Minibinder design against ribosomal protein uS10c

The target is small ribosomal subunit protein uS10c from Cyanidiaceae.

Target sequence: MKIRLKFYSYSAQLVQSSLDQMAQIASQTAQVSKVCLPTKRKIFCVLRSPHVNKDSREHFEIRIHRRLLELKNASAATIDALMKVDLAYGVEVEIQQA

Starting binder: GPEELYDVIVYRKSGEREEYRITKKEIEKIEKEEDYDIIVIYKGGENMTLRLPPPKSERGLEIKNRAMRKFLLRLKRKLNQ

All structures and binding changes here are computed, and none is confirmed by measurement.

Round 1 swaps L75Q in the binder's second helix. Due to this swap, the predicted interaction is severely undermined. The leucine rests against target Q97, while the variant has no reliable bound pose. A polar amide may be a poor substitute for that nonpolar surface. The starting design remains the running best.

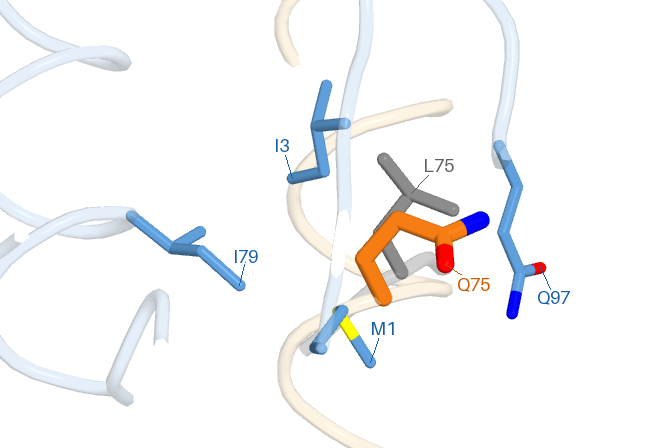
Binder L75Q near target M1, I3, I79 and Q97, with the old side chain gray, the new one orange and target residues blue. Each close-up shows one of several predicted models, with close polar atoms joined by dashes; some don't hold up in repeat predictions, and the text doesn't count them.

Round 2 tries L61F in the same helix. The predicted affinity trails far behind that of the running best. Leucine lies against target L87 and Y89, but with phenylalanine the complex cannot be placed with confidence. The ring keeps the hydrophobic character, so its size or shape is the likelier problem.

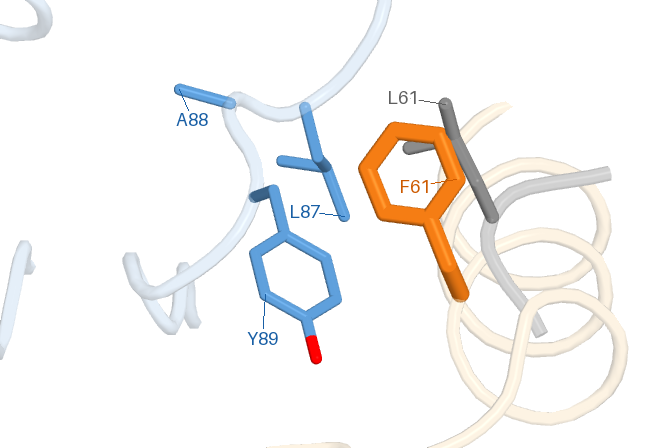
Binder L61F with target L87, A88 and Y89.

Round 3 tries K24E in the binder's first helix. Judged against the running best, it confers greatly diminished predicted binding. The lysine has no lasting contact with the target, yet reversing its charge leaves no dependable pose. The contacts do not explain this.

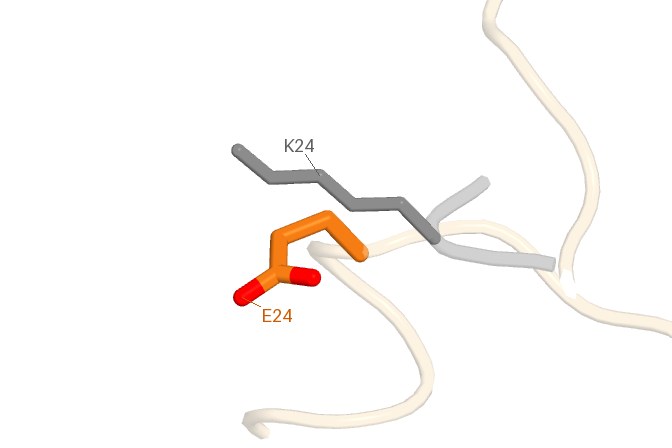
Binder K24E overlaid on the earlier pose, with no target residue close enough to draw.

Round 4 makes R51M in the binder's fourth strand. The modelled interaction is badly undermined. Arginine forms salt bridges with target E92 and E94 and also leans on E94. Methionine is long but uncharged, and the loss of that pairing plausibly explains why no convincing complex emerges.

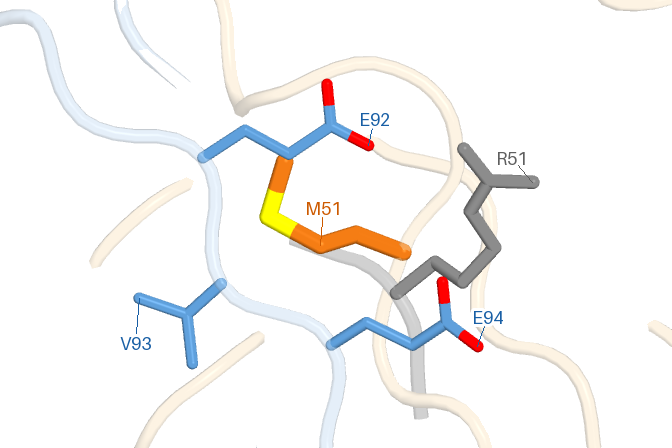
Binder R51M overlaid on the earlier pose, with target E92, V93 and E94.

Round 5 tries L52Y on the same strand. Its expected affinity falls far short of the running best. L52 makes a backbone hydrogen bond with target V93, and the variant's placement is uncertain. Tyrosine could make the same bond, so its bulk may instead disturb the way the strands meet.

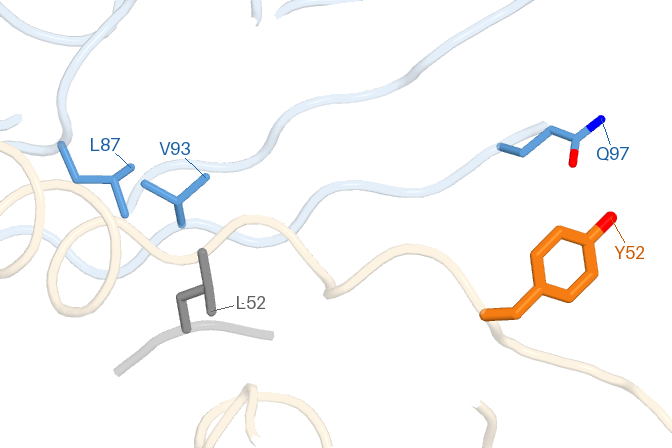
Binder L52Y overlaid on the earlier pose, with target L87, V93 and Q97.

Round 6 tries E58L in the binder's second helix. Against the running best, it confers much weaker predicted binding. The glutamate only grazes target Y89, and the leucine variant finds no settled pose. So slight a contact does little to explain the loss.

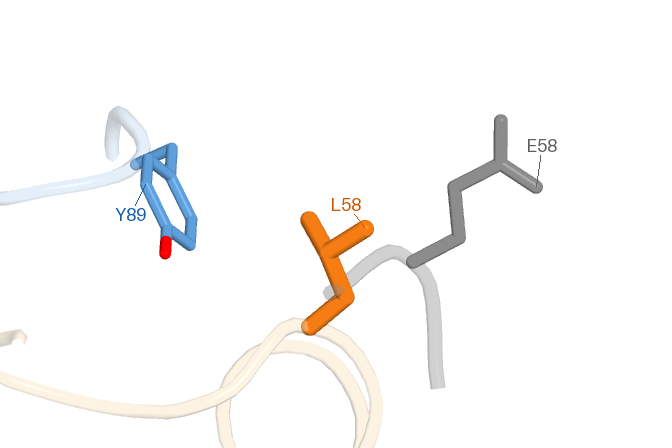
Binder E58L beside target Y89.

Round 7 makes L50F in the fourth strand. Due to this swap, the computed interaction is sharply undermined. L50 meets target I95 through both a backbone hydrogen bond and side-chain packing. The variant yields no trustworthy pose, perhaps because a rigid ring crowds the paired strands.

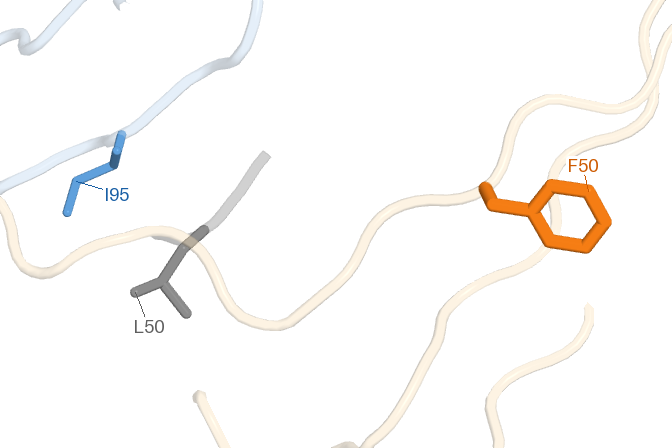
Binder L50F overlaid on the earlier pose, with target I95.

Round 8 tries P55D in the binder loop after that strand. The predicted affinity lags far behind that of the running best. Proline sits against target A88 and Y89, with a backbone hydrogen bond to G90. Aspartate loosens the backbone and puts a charge at a nonpolar contact, either of which could explain the lack of a clear pose.

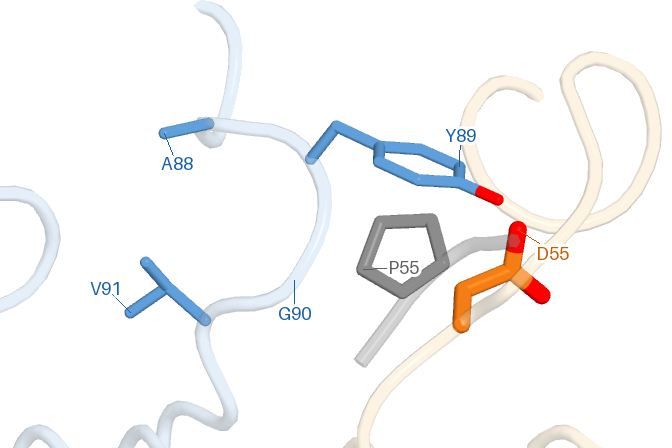
Binder P55D with target A88, Y89, G90 and V91.

Round 9 tries L5E in a loop near the binder's N-terminus. Judged against the running best, it confers greatly improved predicted binding. Neither the leucine nor the glutamate keeps contact with the target, but the interface shifts elsewhere. Binder S57 gains a backbone hydrogen bond to target Y89, and binder K64 now lies against target L87 and hydrogen-bonds to the backbone of target A88. Binder L50, P54 and P55 lose their packing with target I95, V91 and A88, respectively.

The effect appears indirect, perhaps through the binder's fold or charge, and the contacts do not reveal its cause. L5E is carried forward into the running best.

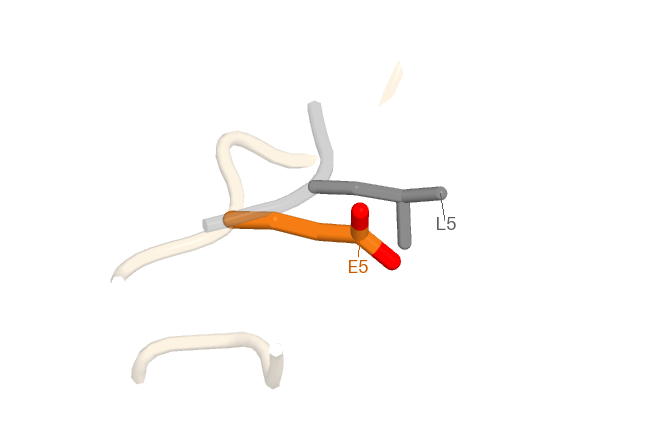
Binder L5E with the old binder overlaid on the new pose, and no target residue close enough to draw.

Round 10 adds P54M in the loop after the fourth strand. Due to this swap, the predicted interaction is reinforced. Proline touches target G90 and E92, and methionine keeps both while also reaching target S9 and Y10. The longer, flexible side chain probably helps by covering more target surface, although binder N65 no longer rests on target D86. The running best now carries L5E and P54M.

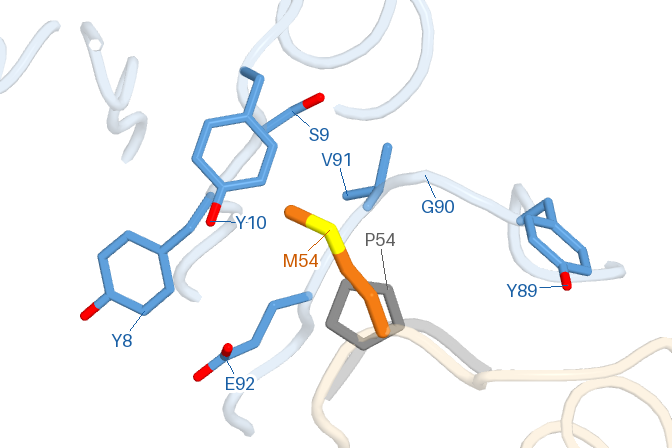
Binder P54M with target S9, Y10, G90 and E92 among the surrounding residues.

Round 11 tries L79V at the end of the binder's second helix. The predicted affinity roughly equals that of the running best. Leucine touches target M1, S75 and A76, while the shorter valine reaches only M1 and S75. The A76 contact seems dispensable, and the running best keeps its leucine.

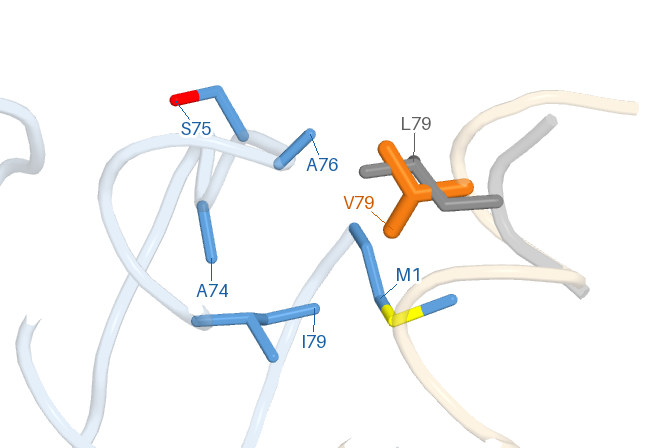
Binder L79V with target M1, A74, S75, A76 and I79.

Round 12 tries N65Q in the same helix. Compared with the running best, it confers essentially no change in predicted binding. Both amides hydrogen-bond to the backbone of target L87, and the longer glutamine also nestles against target D86 and L87. The added packing brings no evident benefit, and the swap is not kept.

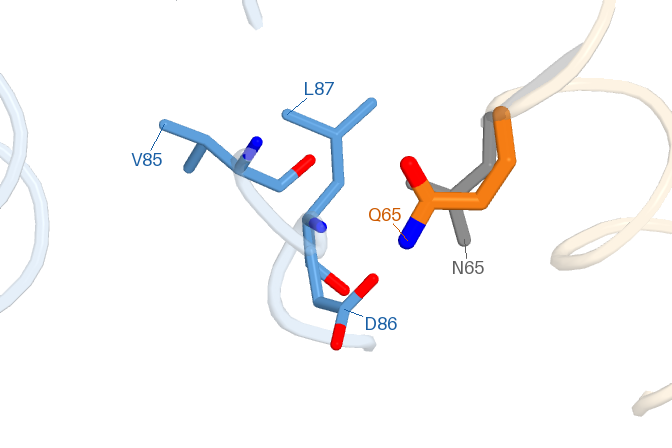
Binder N65Q with target V85, D86 and L87.

Round 13 makes L73I further along the helix. The modelled interaction is largely undisturbed. Isoleucine meets target M83 as leucine does, which suggests that the branching of the side chain matters little here. Binder L75 loses a contact with target M1 at no apparent cost, and the running best stands.

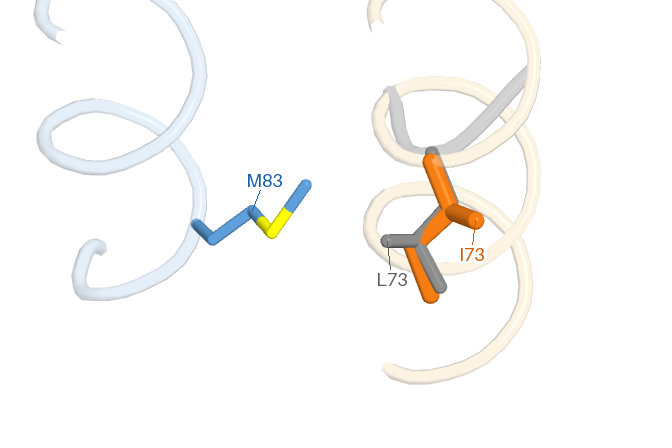
Binder L73I beside target M83.

Round 14 tries L73V. Its expected affinity about matches that of the running best. Valine still reaches target M83 despite being a carbon smaller. With leucine and isoleucine behaving similarly, a modest aliphatic side chain appears sufficient. The leucine stays.

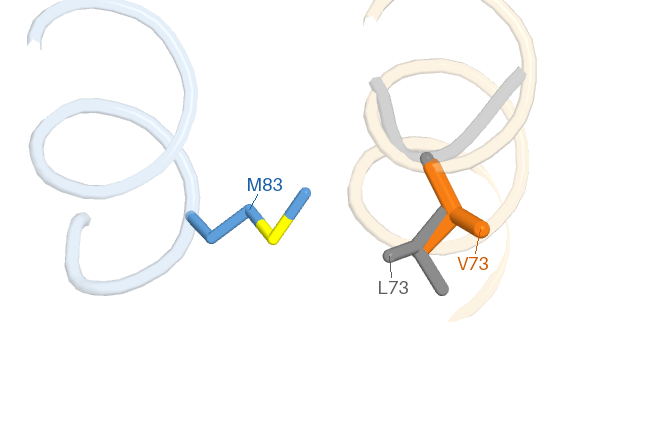
Binder L73V beside target M83.

Round 15 tries K64Q, also in the second helix. Judged against the running best, it leaves predicted binding about the same. In the running best, the lysine lies on target L87 and hydrogen-bonds to the backbone of target V91. Glutamine does both, so the positive charge seems unnecessary. Elsewhere, binder N65 and K76 pick up packing with target D86 and M83, respectively, and binder L75 lets go of target M1. The swap is not carried forward.

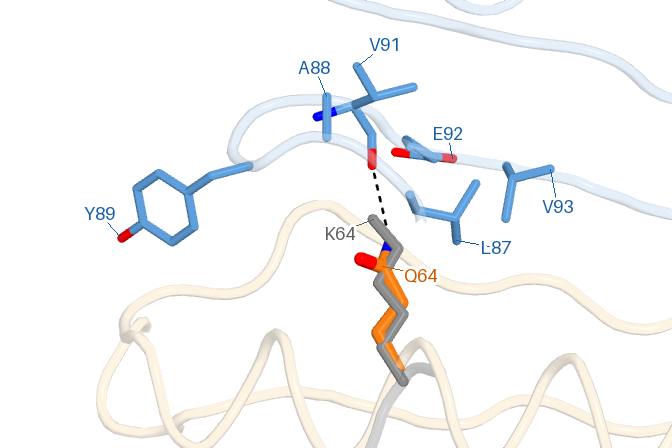
Binder K64Q with target L87, A88, V91 and neighboring residues.

Round 16 makes L79Y in the binder. With this swap, the computed interaction is about as strong as before. Tyrosine touches target M1, S75 and A76, just as leucine does. Since valine is also tolerated, this helix end probably has room for varied sizes without rewarding extra bulk. The running best is unchanged.

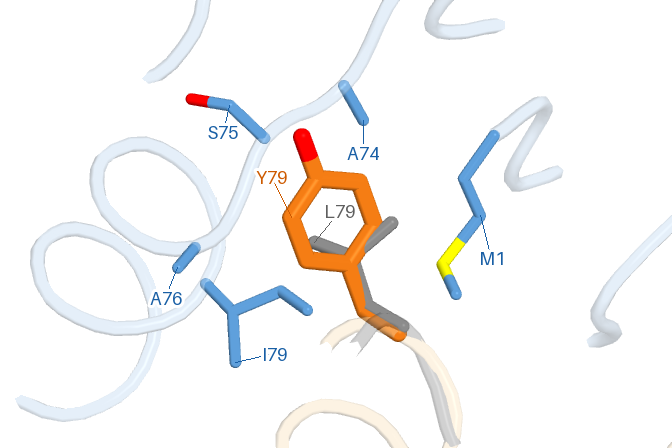
Binder L79Y with target M1, A74, S75, A76 and I79.

Round 17 tries N47W in the binder loop before the fourth strand. The predicted affinity trails that of the running best by a wide margin. Asparagine only brushes target Q97 and A98, and the tryptophan variant has no credible pose. The large ring may distort the loop or obstruct the neighboring strand pairing, though the faint original contacts cannot settle this.

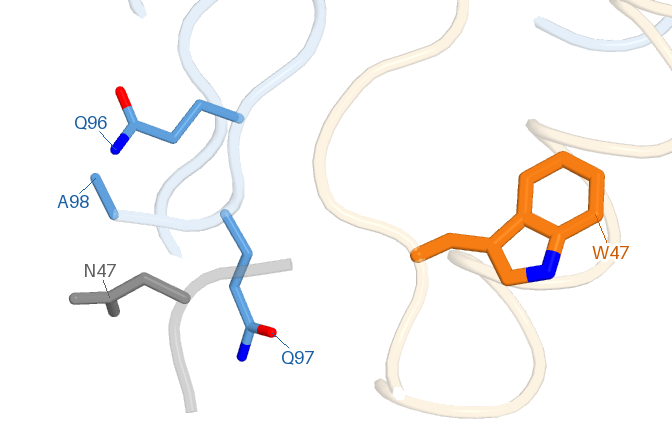
Binder N47W overlaid on the earlier pose, with target Q96, Q97 and A98.

The overall best design carries L5E and P54M. It is predicted to bind far better than the start, with a confidently modelled interface.

Final binder: GPEEEYDVIVYRKSGEREEYRITKKEIEKIEKEEDYDIIVIYKGGENMTLRLPMPKSERGLEIKNRAMRKFLLRLKRKLNQ

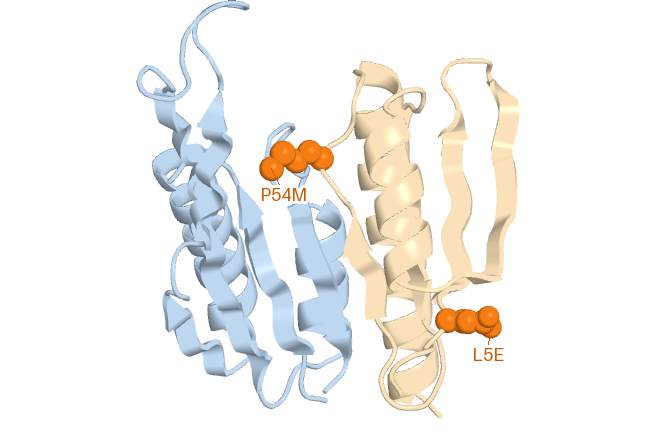
The final complex, with the target pale blue, the binder pale orange and the side chains that differ from the start as orange spheres.

The predictions favor a binder that pairs a strand with the target and lays a helix alongside. Binder M48, L50 and L52 make backbone hydrogen bonds to target Q97, I95 and V93, while a positive side chain at binder 51 meets target E92. In the following loop, methionine at 54 is favored for its reach to target S9 and Y10, and proline at 55 rests on target Y89.

The binder helix presents nonpolar L61, M68, F71, L72, L73 and L75 to a patch that includes target M1, I79, L82, M83, L87, Y89 and I95. Binder R69 and K76 form salt bridges with target D86 and D80, though these are untested by swaps. Binder 64 and 65 suit side chains that can hydrogen-bond to the target backbone, with glutamine acceptable at either. Binder 73 accepts leucine, isoleucine or valine, and 79 accepts leucine, valine or tyrosine. Away from the interface, glutamate is strongly favored over leucine at binder 5.

The predictions disfavor aromatic swaps at binder 47, 50, 52 and 61, polar replacements at 55 and 75, and loss of the charge at 51, as well as K24E and E58L. All but N47W are tested only on the starting design, where even a distant swap upsets the pose, so they may partly reflect a fragile starting complex.